Interviewer: The only aromatic residue in this site is a tyrosine near the start of the target chain. The target is a putative Se/S carrier protein-like domain-containing protein from Bacillota, possibly just one domain of it, and the binder is a nanobody.

Target sequence: MDYYLFAARSVTHAQRMERLLSDAGISAKIRRAGATITERGCGYTLEIPRRHAARAMQACRAGGVLPVKVLFVSDDGMQEVEL

Starting nanobody: EVQLVESGGGLVQPGGSLRLSCAASGFTDNSGLMSWVRQAPGKGLEWVSYIFPRGGSTNYADSVKGRFTISRDNSKNTLYLQMNSLRAEDTASYYCARSKRPNYFPDVWGQGTLVTVSS

Here is the predicted structure of the unmutated complex.
């Protein structure tokens, strides 16, 4: 498996990103992040398929609503990356 | 039918060691994240450790780092927790759990195995 997570501080932050992605033709569901994503066990994520990752980040930049961090998830681990 | 069964708990003196096992059955997909979670008497759940599919990235709670080691053997569908230098505060029921994706909350839980650390 591989995909990207756009992390948000709050559900409102995630909703703003979700709207920007939807306007760009990218469907991504908001999910409350489990403890493995944050050291404190709180936060929200949008799951972005690998094929959409560059376009998704472009949409967030254009809309001025950036993720707190971007994570790449695979069978081998999870790491913060830049898009 | 998806099941997780823990074993290896028991009574041990401070400074001692135990090895917990978690046998998984009924899974058709071994790509999930596996974790150990503990609950001390009268307390909430505390994540202890997790391991990514195929024995990749691991992580530990600060309270157990350097003393506990998580591992998995996907050929046997078994998760392990080697616990060394045990302390009284490690007394808890230890649960094995599986998350379908690393960022999800666990969707399968075992019944737990009790570890008691007392002199």
């Amino acid at each position: 498996m591989d995909y990207y997570l756009f992390a948000a501080r709050s559900v409102t932050h995630a909703q703003r990103m979700e709207r920007l992605l939807s306007d760009a033709g990218i469907s991504a569901k908001i999910r409350r992040a489990g403890a493995t994503i944050t050291e404190r066990g709180c936060g929200y994520t949008l799951e972005i398929p690998r094929r959409h990752a560059a376009r998704a980040m472009q949409a967030c930049r254009a809309g001025g609503v950036l993720p707190v961090k971007v994570l790449f998830v695979s069978d081998d681990g999870m790491q913060e990356v830049e898009l | 039918e998806v099941q997780l069964v823990e074993s290896g708990g028991g009574l041990v003196q401070p400074g001692g060691s135990l090895r917990l096992s978690c046998a998984a059955s009924g899974f058709t997909d071994n790509s999930g994240l596996m974790s150990w979670v503990r609950q001390a008497p009268g307390k909430g759940l505390e994540w202890v450790s997790y391991i990514f599919p195929r024995g990749g990235s691991t992580n530990y709670a600060d309270s157990v780092k350097g003393r506990f080691t998580i591992s998995r053997d996907n050929s046997k569908n078994t998760l392990y927790l080697q616990m060394n230098s045990l302390r009284a505060e490690d007394t808890a029921s230890y649960y094995c759990a599986r998350s379908k994706r690393p960022n999800y909350f666990p969707d399968v839980w075992g019944q737990g195995t009790l570890v008691t650390v007392s002199s």

Numbering is sequential along each chain, with no antibody scheme. How do they meet?

Designer: Every structure and outcome here is a computed prediction, and none comes from an assay. CDR3 reaches that tyrosine, target Tyr3, and the stretch from Arg31 to Ile37. CDR2 lies against target Thr36 and Asp76 to Met78. Each design is compared with the reference, the best one so far.

Interviewer: What does p.Gly56Ala do in CDR2, where the glycine has no lasting target contact?

Designer: The modelled interaction is essentially unchanged, so the reference stays. Alanine grazes target Asp76, and binder Pro53 and Arg54 gain contacts with target Met1 and Asp76, apparently too little to matter.

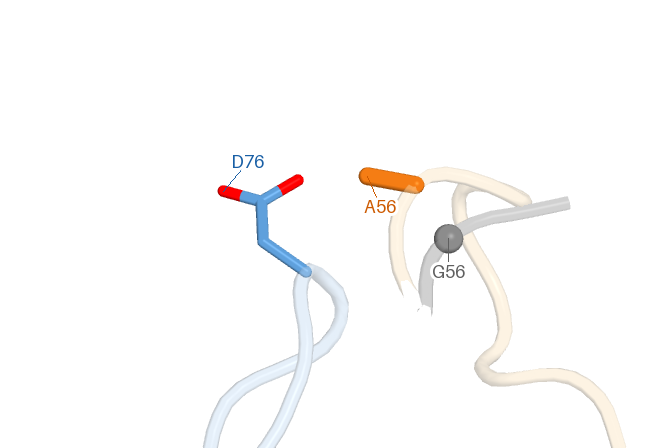
The site of p.Gly56Ala near target Asp76, with old side chains gray, new ones orange and target residues blue. Only one of the repeated predictions is pictured each time, with dashes for its possible hydrogen bonds; the text follows the consensus of the predictions, so the two can differ.

Interviewer: In CDR3, Arg101 rests on target Tyr3 and forms a salt bridge with Glu47. What about p.Arg101Asn?

Designer: That is expected to hurt, and it is dropped. The nanobody can no longer be placed reliably. A short, neutral asparagine presumably lacks both the reach and the charge to pair with Glu47.

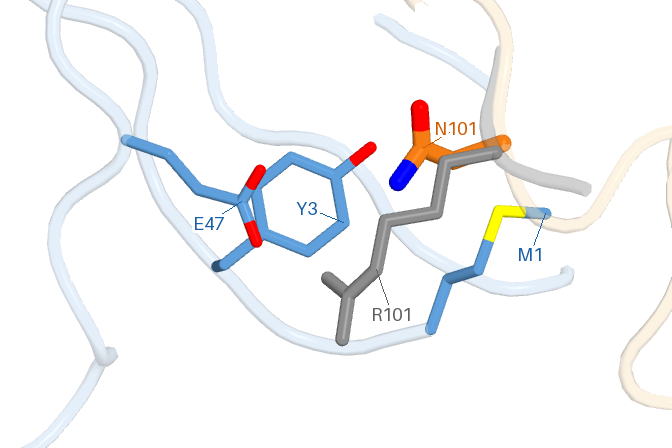
The replacement p.Arg101Asn with target Met1, Tyr3 and Glu47.

Interviewer: Take p.Arg54Lys/p.Asn103Glu. Arg54 in CDR2 salt-bridges target Asp76. Asn103 in CDR3 hydrogen-bonds to target Tyr3, touches Leu5 and Ile37, and makes a backbone hydrogen bond with Gly34.

Designer: The modelled interaction gets much stronger, and this becomes the reference. Lys54 lies against target Asp75. Glu103 keeps the asparagine's contacts and also leans on Tyr3. Its extra length may fill the space better, despite the like charge of target Glu47 nearby, but neither replacement can take the credit alone.

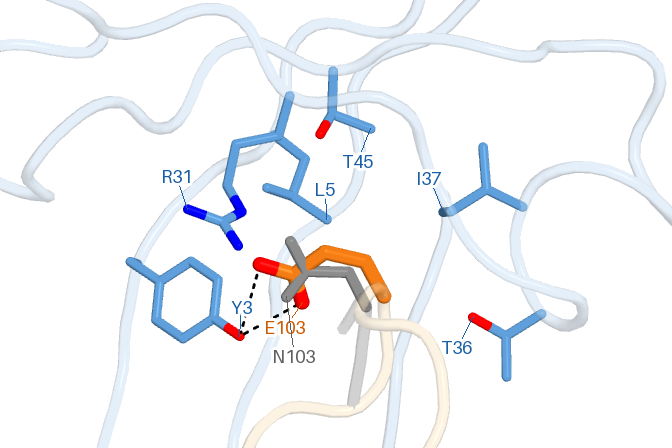
The replacement p.Asn103Glu among target Tyr3, Leu5, Arg31 and Ile37.

Interviewer: Tyr50 in CDR2 now touches target Thr36 and Glu39, hydrogen-bonding to the latter. How does p.Tyr50Glu fare?

Designer: It is expected to hurt badly and is discarded. No dependable binding arrangement emerges. Losing the ring and putting an acid beside target Glu39 probably both contribute.

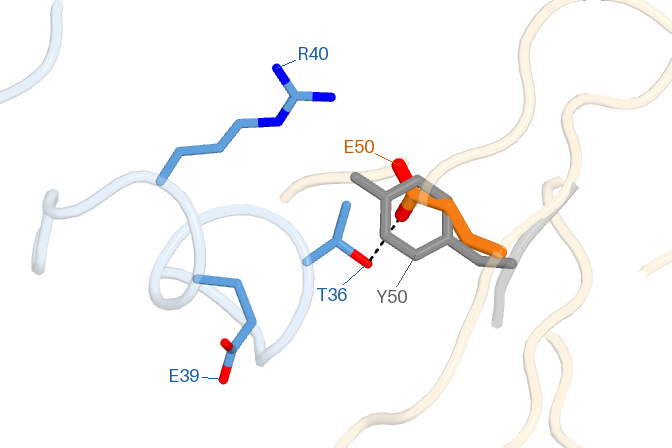
The replacement p.Tyr50Glu with target Thr36, Glu39 and Arg40.

Interviewer: And p.Ser31Arg/p.Tyr104Glu? Binder Ser31 in CDR1 makes no regular contact, while Tyr104 in CDR3 lies against target Arg31.

Designer: The modelled interaction gets weaker, so the reference holds. The new arginine finds no steady partner, while Glu104 salt-bridges target Arg31. Binder contacts grow around target Ala35 and Thr36, but binder Phe105 loses target Ala33 and Gly34. The salt bridge may not repay the lost ring and that shift, though the two replacements cannot be separated.

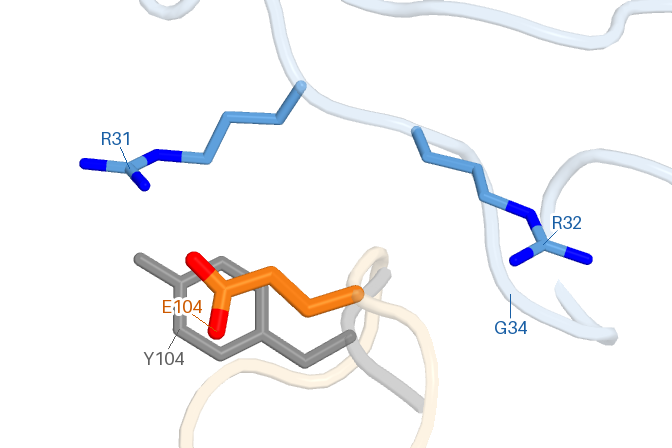
The replacement p.Tyr104Glu with target Arg31, Arg32 and Gly34.

Interviewer: Consider p.Glu103Ile/p.Tyr104Trp, altering the hydrogen-bond partner of target Tyr3 and the ring against target Arg31.

Designer: Together they are expected to hurt severely, and neither is kept. The model settles on no clear complex. Isoleucine cannot hydrogen-bond to Tyr3 through its side chain, and tryptophan may be too bulky. Either could be responsible.

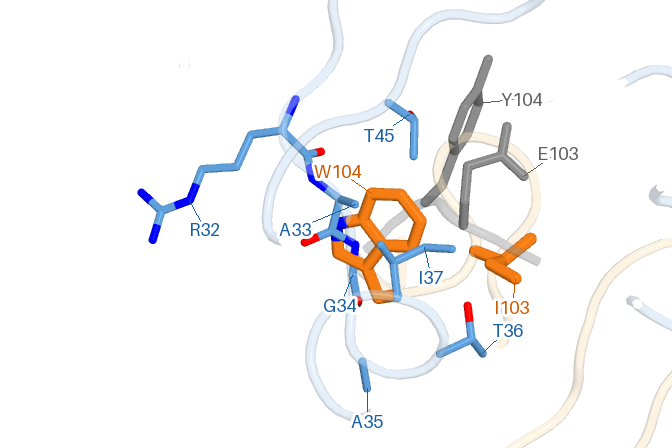
The p.Glu103Ile/p.Tyr104Trp design laid onto the earlier pose, by target Arg32 to Ile37 and Thr45.

Interviewer: What of p.Phe52Tyr/p.Arg101Leu/p.Tyr104Pro? Phe52 in CDR2 covers target Asp76, Gly77 and Met78, Arg101 engages Tyr3 and Glu47, and Tyr104 meets Arg31.

Designer: The modelled interaction gets far weaker, with no trustworthy placement, so the reference stands. Leucine cannot make the Glu47 salt bridge, proline constrains the loop, and tyrosine adds a hydroxyl to accommodate. The blame cannot be divided.

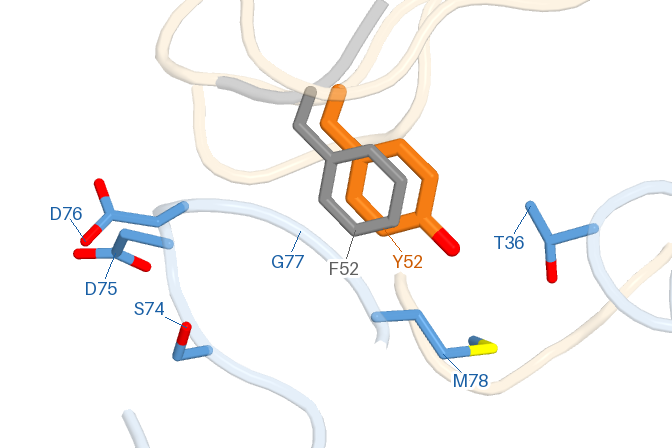
The replacement p.Phe52Tyr with target Thr36 and Ser74 to Met78.

Interviewer: Then there is p.Arg101Asn/p.Tyr104Arg/p.Phe105Met. Besides the contacts of Arg101 and Tyr104, this involves Phe105, which lies along target Arg32, Ala33 and Gly34.

Designer: A large loss: the modelled interaction gets much weaker, the docking is uncertain, and all three are dropped. Asn101 is already unfavorable alone. The others remove two rings and may set a positive charge against target Arg31.

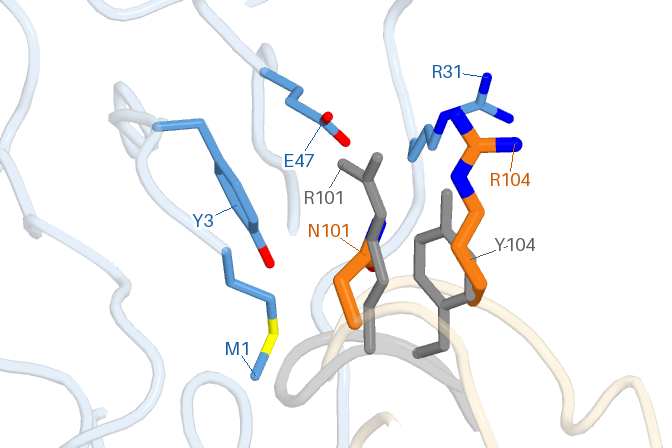
The replacements p.Arg101Asn/p.Tyr104Arg with target Tyr3, Arg31 and Glu47.

Interviewer: Ser57 in CDR2 only brushes target Asp76 and Gly77. What happens with p.Ser57Gln?

Designer: It is expected to help, and it joins the reference. Gln57 rests on target Gly77, hydrogen-bonds to the backbone of Met78 and makes a backbone-to-backbone bond with Asp76. Binder Asn59 also gains a hydrogen bond to target Glu39. The longer amide probably reaches backbone that serine cannot.

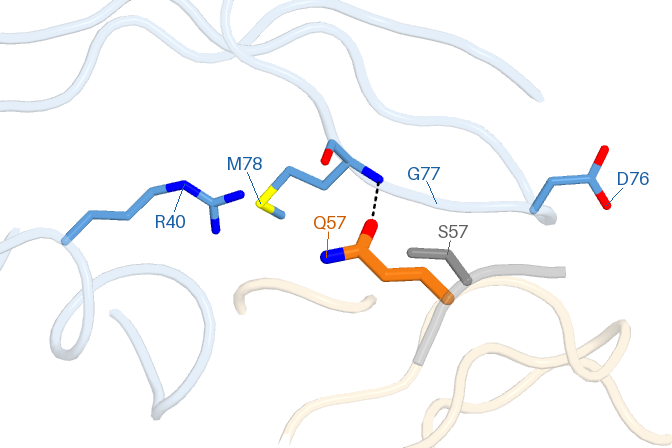
The replacement p.Ser57Gln with target Arg40, Asp76, Gly77 and Met78.

Interviewer: How about p.Pro53Leu/p.Ser99Ala/p.Tyr104Phe? Pro53 in CDR2 skims target Asp75, Ser99 in CDR3 has no stable contact, and Tyr104 now both touches and hydrogen-bonds to target Arg31.

Designer: The modelled interaction gets stronger, and all three carry forward. Phe104 still lies against Arg31, while Leu53 and Ala99 have no steady target partner. Binder Trp47 gains target Thr36, and binder Tyr50 and Pro102 gain target Met78. Meanwhile Tyr50 leaves target Glu39, and Gln57 loses its backbone bond to Asp76. A subtle reseating may explain the gain, but no single replacement can be credited.

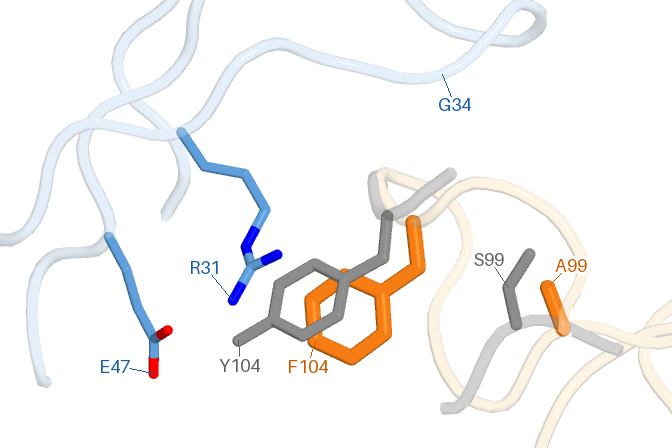
The replacements p.Ser99Ala/p.Tyr104Phe with target Arg31, Gly34 and Glu47.

Interviewer: Glu103 still contacts target Tyr3, Leu5, Ile37 and the Gly34 backbone. What does p.Glu103Asp do?

Designer: Shortening it is expected to hurt, so glutamate stays. Aspartate keeps Tyr3, Leu5 and Ile37 but loses the backbone bond to Gly34. Binder Phe105 loses target Ala33, and binder Arg101 comes near the like-charged target Arg31. The shorter acid may pull the loop out of position to reach Tyr3. Asparagine is equally short and keeps the Gly34 bond, so length is not the whole story.

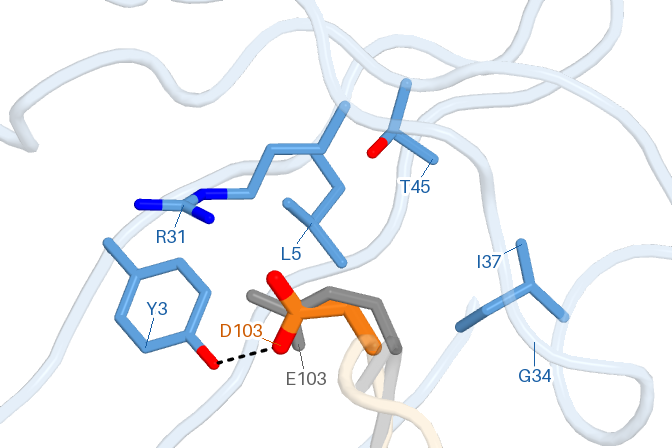
The replacement p.Glu103Asp among target Tyr3, Leu5, Gly34 and Ile37.

Interviewer: Lys54 forms a salt bridge with target Asp75 in this reference. And with p.Lys54Asp?

Designer: The modelled interaction gets drastically weaker, and the design is set aside without a credible pose. Repulsion from target Asp75 and Asp76 is the likely cause.

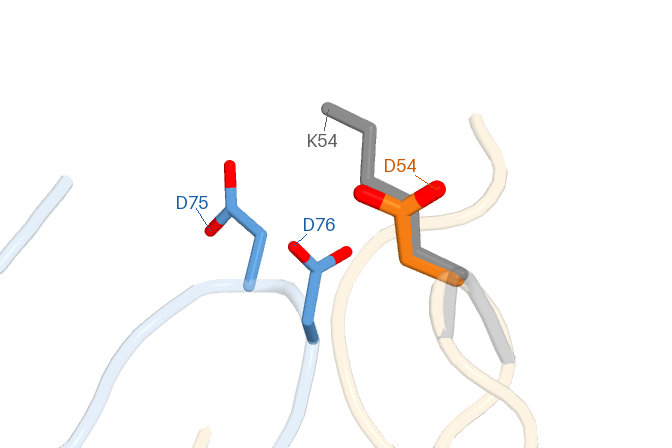
The p.Lys54Asp design laid onto the earlier pose, beside target Asp75 and Asp76.

Interviewer: What about p.Lys54Asn, replacing that same partner of target Asp75?

Designer: The modelled interaction stays about level, and the reference keeps lysine. Asn54 hydrogen-bonds to target Asp76, while binder Glu103 loses its contact with target Ile37. Positive charge thus seems optional here: a neutral hydrogen-bond donor serves where an acid does not.

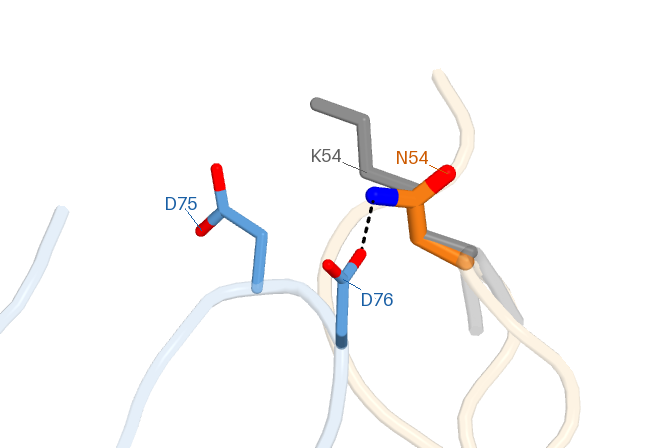
The replacement p.Lys54Asn beside target Asp75 and Asp76.

Interviewer: Take p.Gly55Glu/p.Gln57Pro/p.Phe104Trp. Gly55 in CDR2 lightly touches target Asp75 and Asp76, Gln57 holds Gly77 and Met78, and Phe104 meets Arg31.

Designer: The set is expected to hurt greatly and is not kept. The complex becomes ill-defined. Glu55 would bring an acid to the aspartates, proline cannot donate the hydrogen bond to Met78, and tryptophan adds bulk. Any of these could matter.

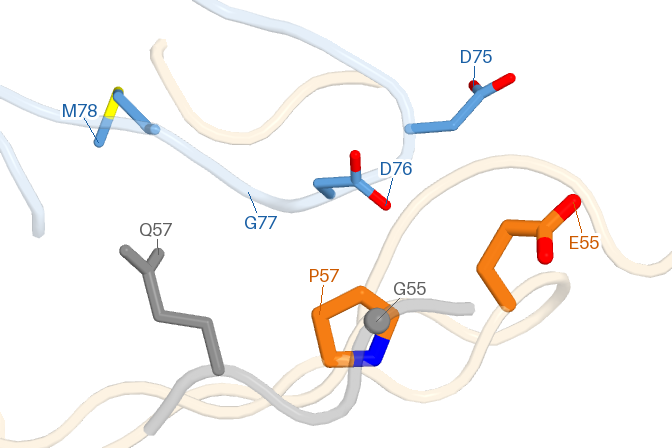
The replacements p.Gly55Glu/p.Gln57Pro by target Asp75 to Met78.

Interviewer: And p.Phe52Gly/p.Phe105Leu, changing the rings over target Asp76 to Met78 and Arg32 to Gly34?

Designer: Here the modelled interaction gets far weaker, with no convincing placement, and both phenylalanines stay. Each stretch includes a glycine, whose exposed backbone suits a flat ring. Losing that cover is a plausible cause, though neither position is isolated.

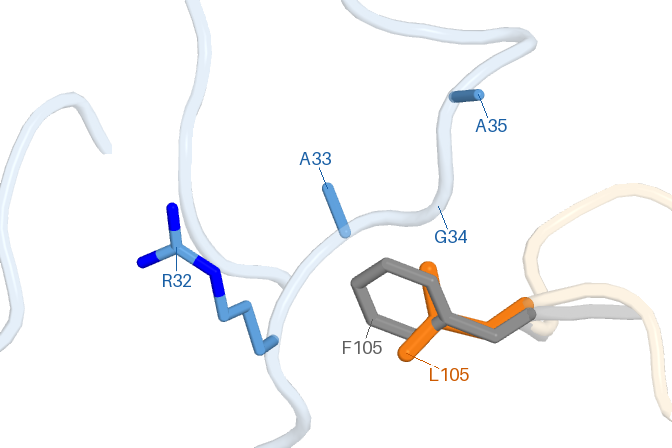
The replacement p.Phe105Leu along target Arg32 to Ala35.

Interviewer: What does p.Phe52Trp do on its own, over target Asp76, Gly77 and Met78?

Designer: It is expected to hurt a great deal, so the reference remains. Tryptophan keeps those contacts and adds target Val73 and Asp75, while binder Pro102 gains target Ile37. The contacts do not explain the loss. Perhaps the larger ring fits only with strain.

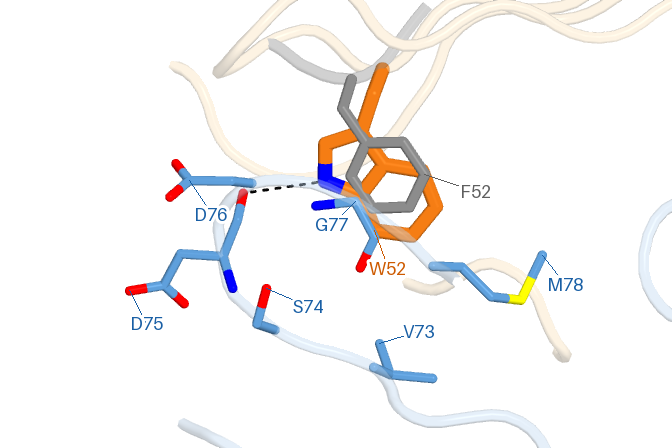
The replacement p.Phe52Trp against target Val73 to Met78.

Interviewer: How does p.Tyr50Trp/p.Gly55Tyr/p.Phe104Tyr fare? Tyr50 touches target Thr36 and Met78, Gly55 grazes Asp75 and Asp76, and Phe104 lies on Arg31.

Designer: The modelled interaction gets much weaker, and none is adopted. Trp50 keeps Thr36 but loses Met78. Tyr55 presses on both aspartates, binder Phe52 loses target Asp76, and Tyr104 still meets Arg31. Crowding in CDR2 seems likelier than the restored tyrosine, which earlier references carry, but that is an inference.

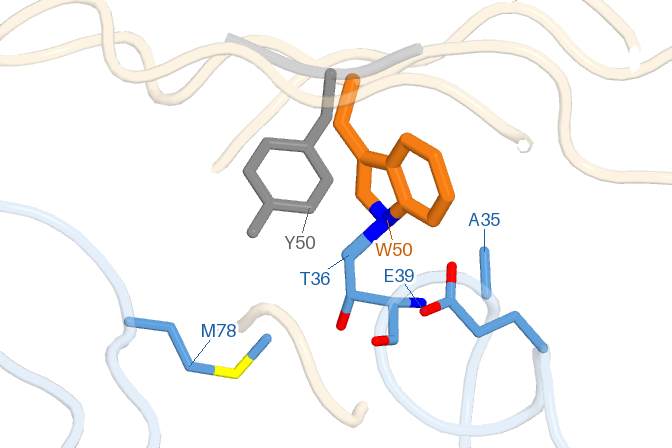
The replacement p.Tyr50Trp with target Ala35, Thr36, Glu39 and Met78.

Interviewer: Which design is best overall?

Designer: The one carrying p.Pro53Leu/p.Arg54Lys/p.Ser57Gln/p.Ser99Ala/p.Asn103Glu/p.Tyr104Phe. Its modelled interaction is far stronger than the starting nanobody's, and its interface is predicted with confidence.

Final sequence: EVQLVESGGGLVQPGGSLRLSCAASGFTDNSGLMSWVRQAPGKGLEWVSYIFLKGGQTNYADSVKGRFTISRDNSKNTLYLQMNSLRAEDTASYYCARAKRPEFFPDVWGQGTLVTVSS

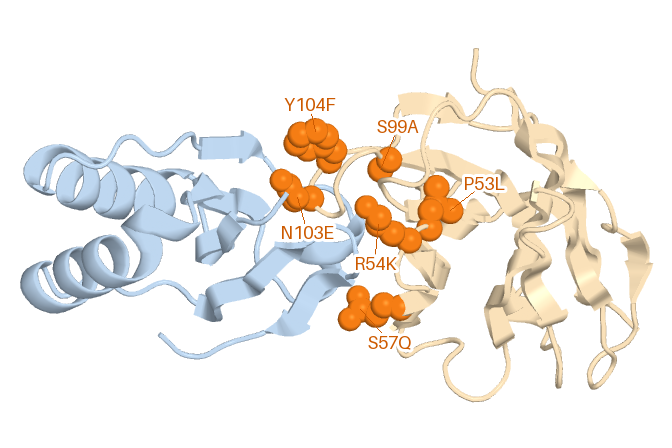
The whole final complex, target pale blue and binder pale orange, with side chains that differ from the start as orange spheres.

Interviewer: So what does this target want from a binder?

Designer: In CDR3, the predictions favor arginine at 101 for target Glu47 and Tyr3, and glutamate over aspartate at 103, bonding to Tyr3 and Gly34 beside Leu5 and Ile37. They favor phenylalanines at 104 and 105 along target Arg31 to Gly34, although those positions only change alongside others. Binder Pro102 and framework Trp47, never varied, both contact target Thr36.

In CDR2, they favor tyrosine at 50 against target Thr36 and Met78, phenylalanine at 52 over Asp76 to Met78, and glutamine at 57 reaching the Met78 backbone. Position 54 suits lysine or a neutral donor facing target Asp75 and Asp76.

They disfavor acids at binder positions 50 and 54, giving up Arg101, and enlarging Phe52 to tryptophan. Extra contacts alone do not bring stronger predicted binding here.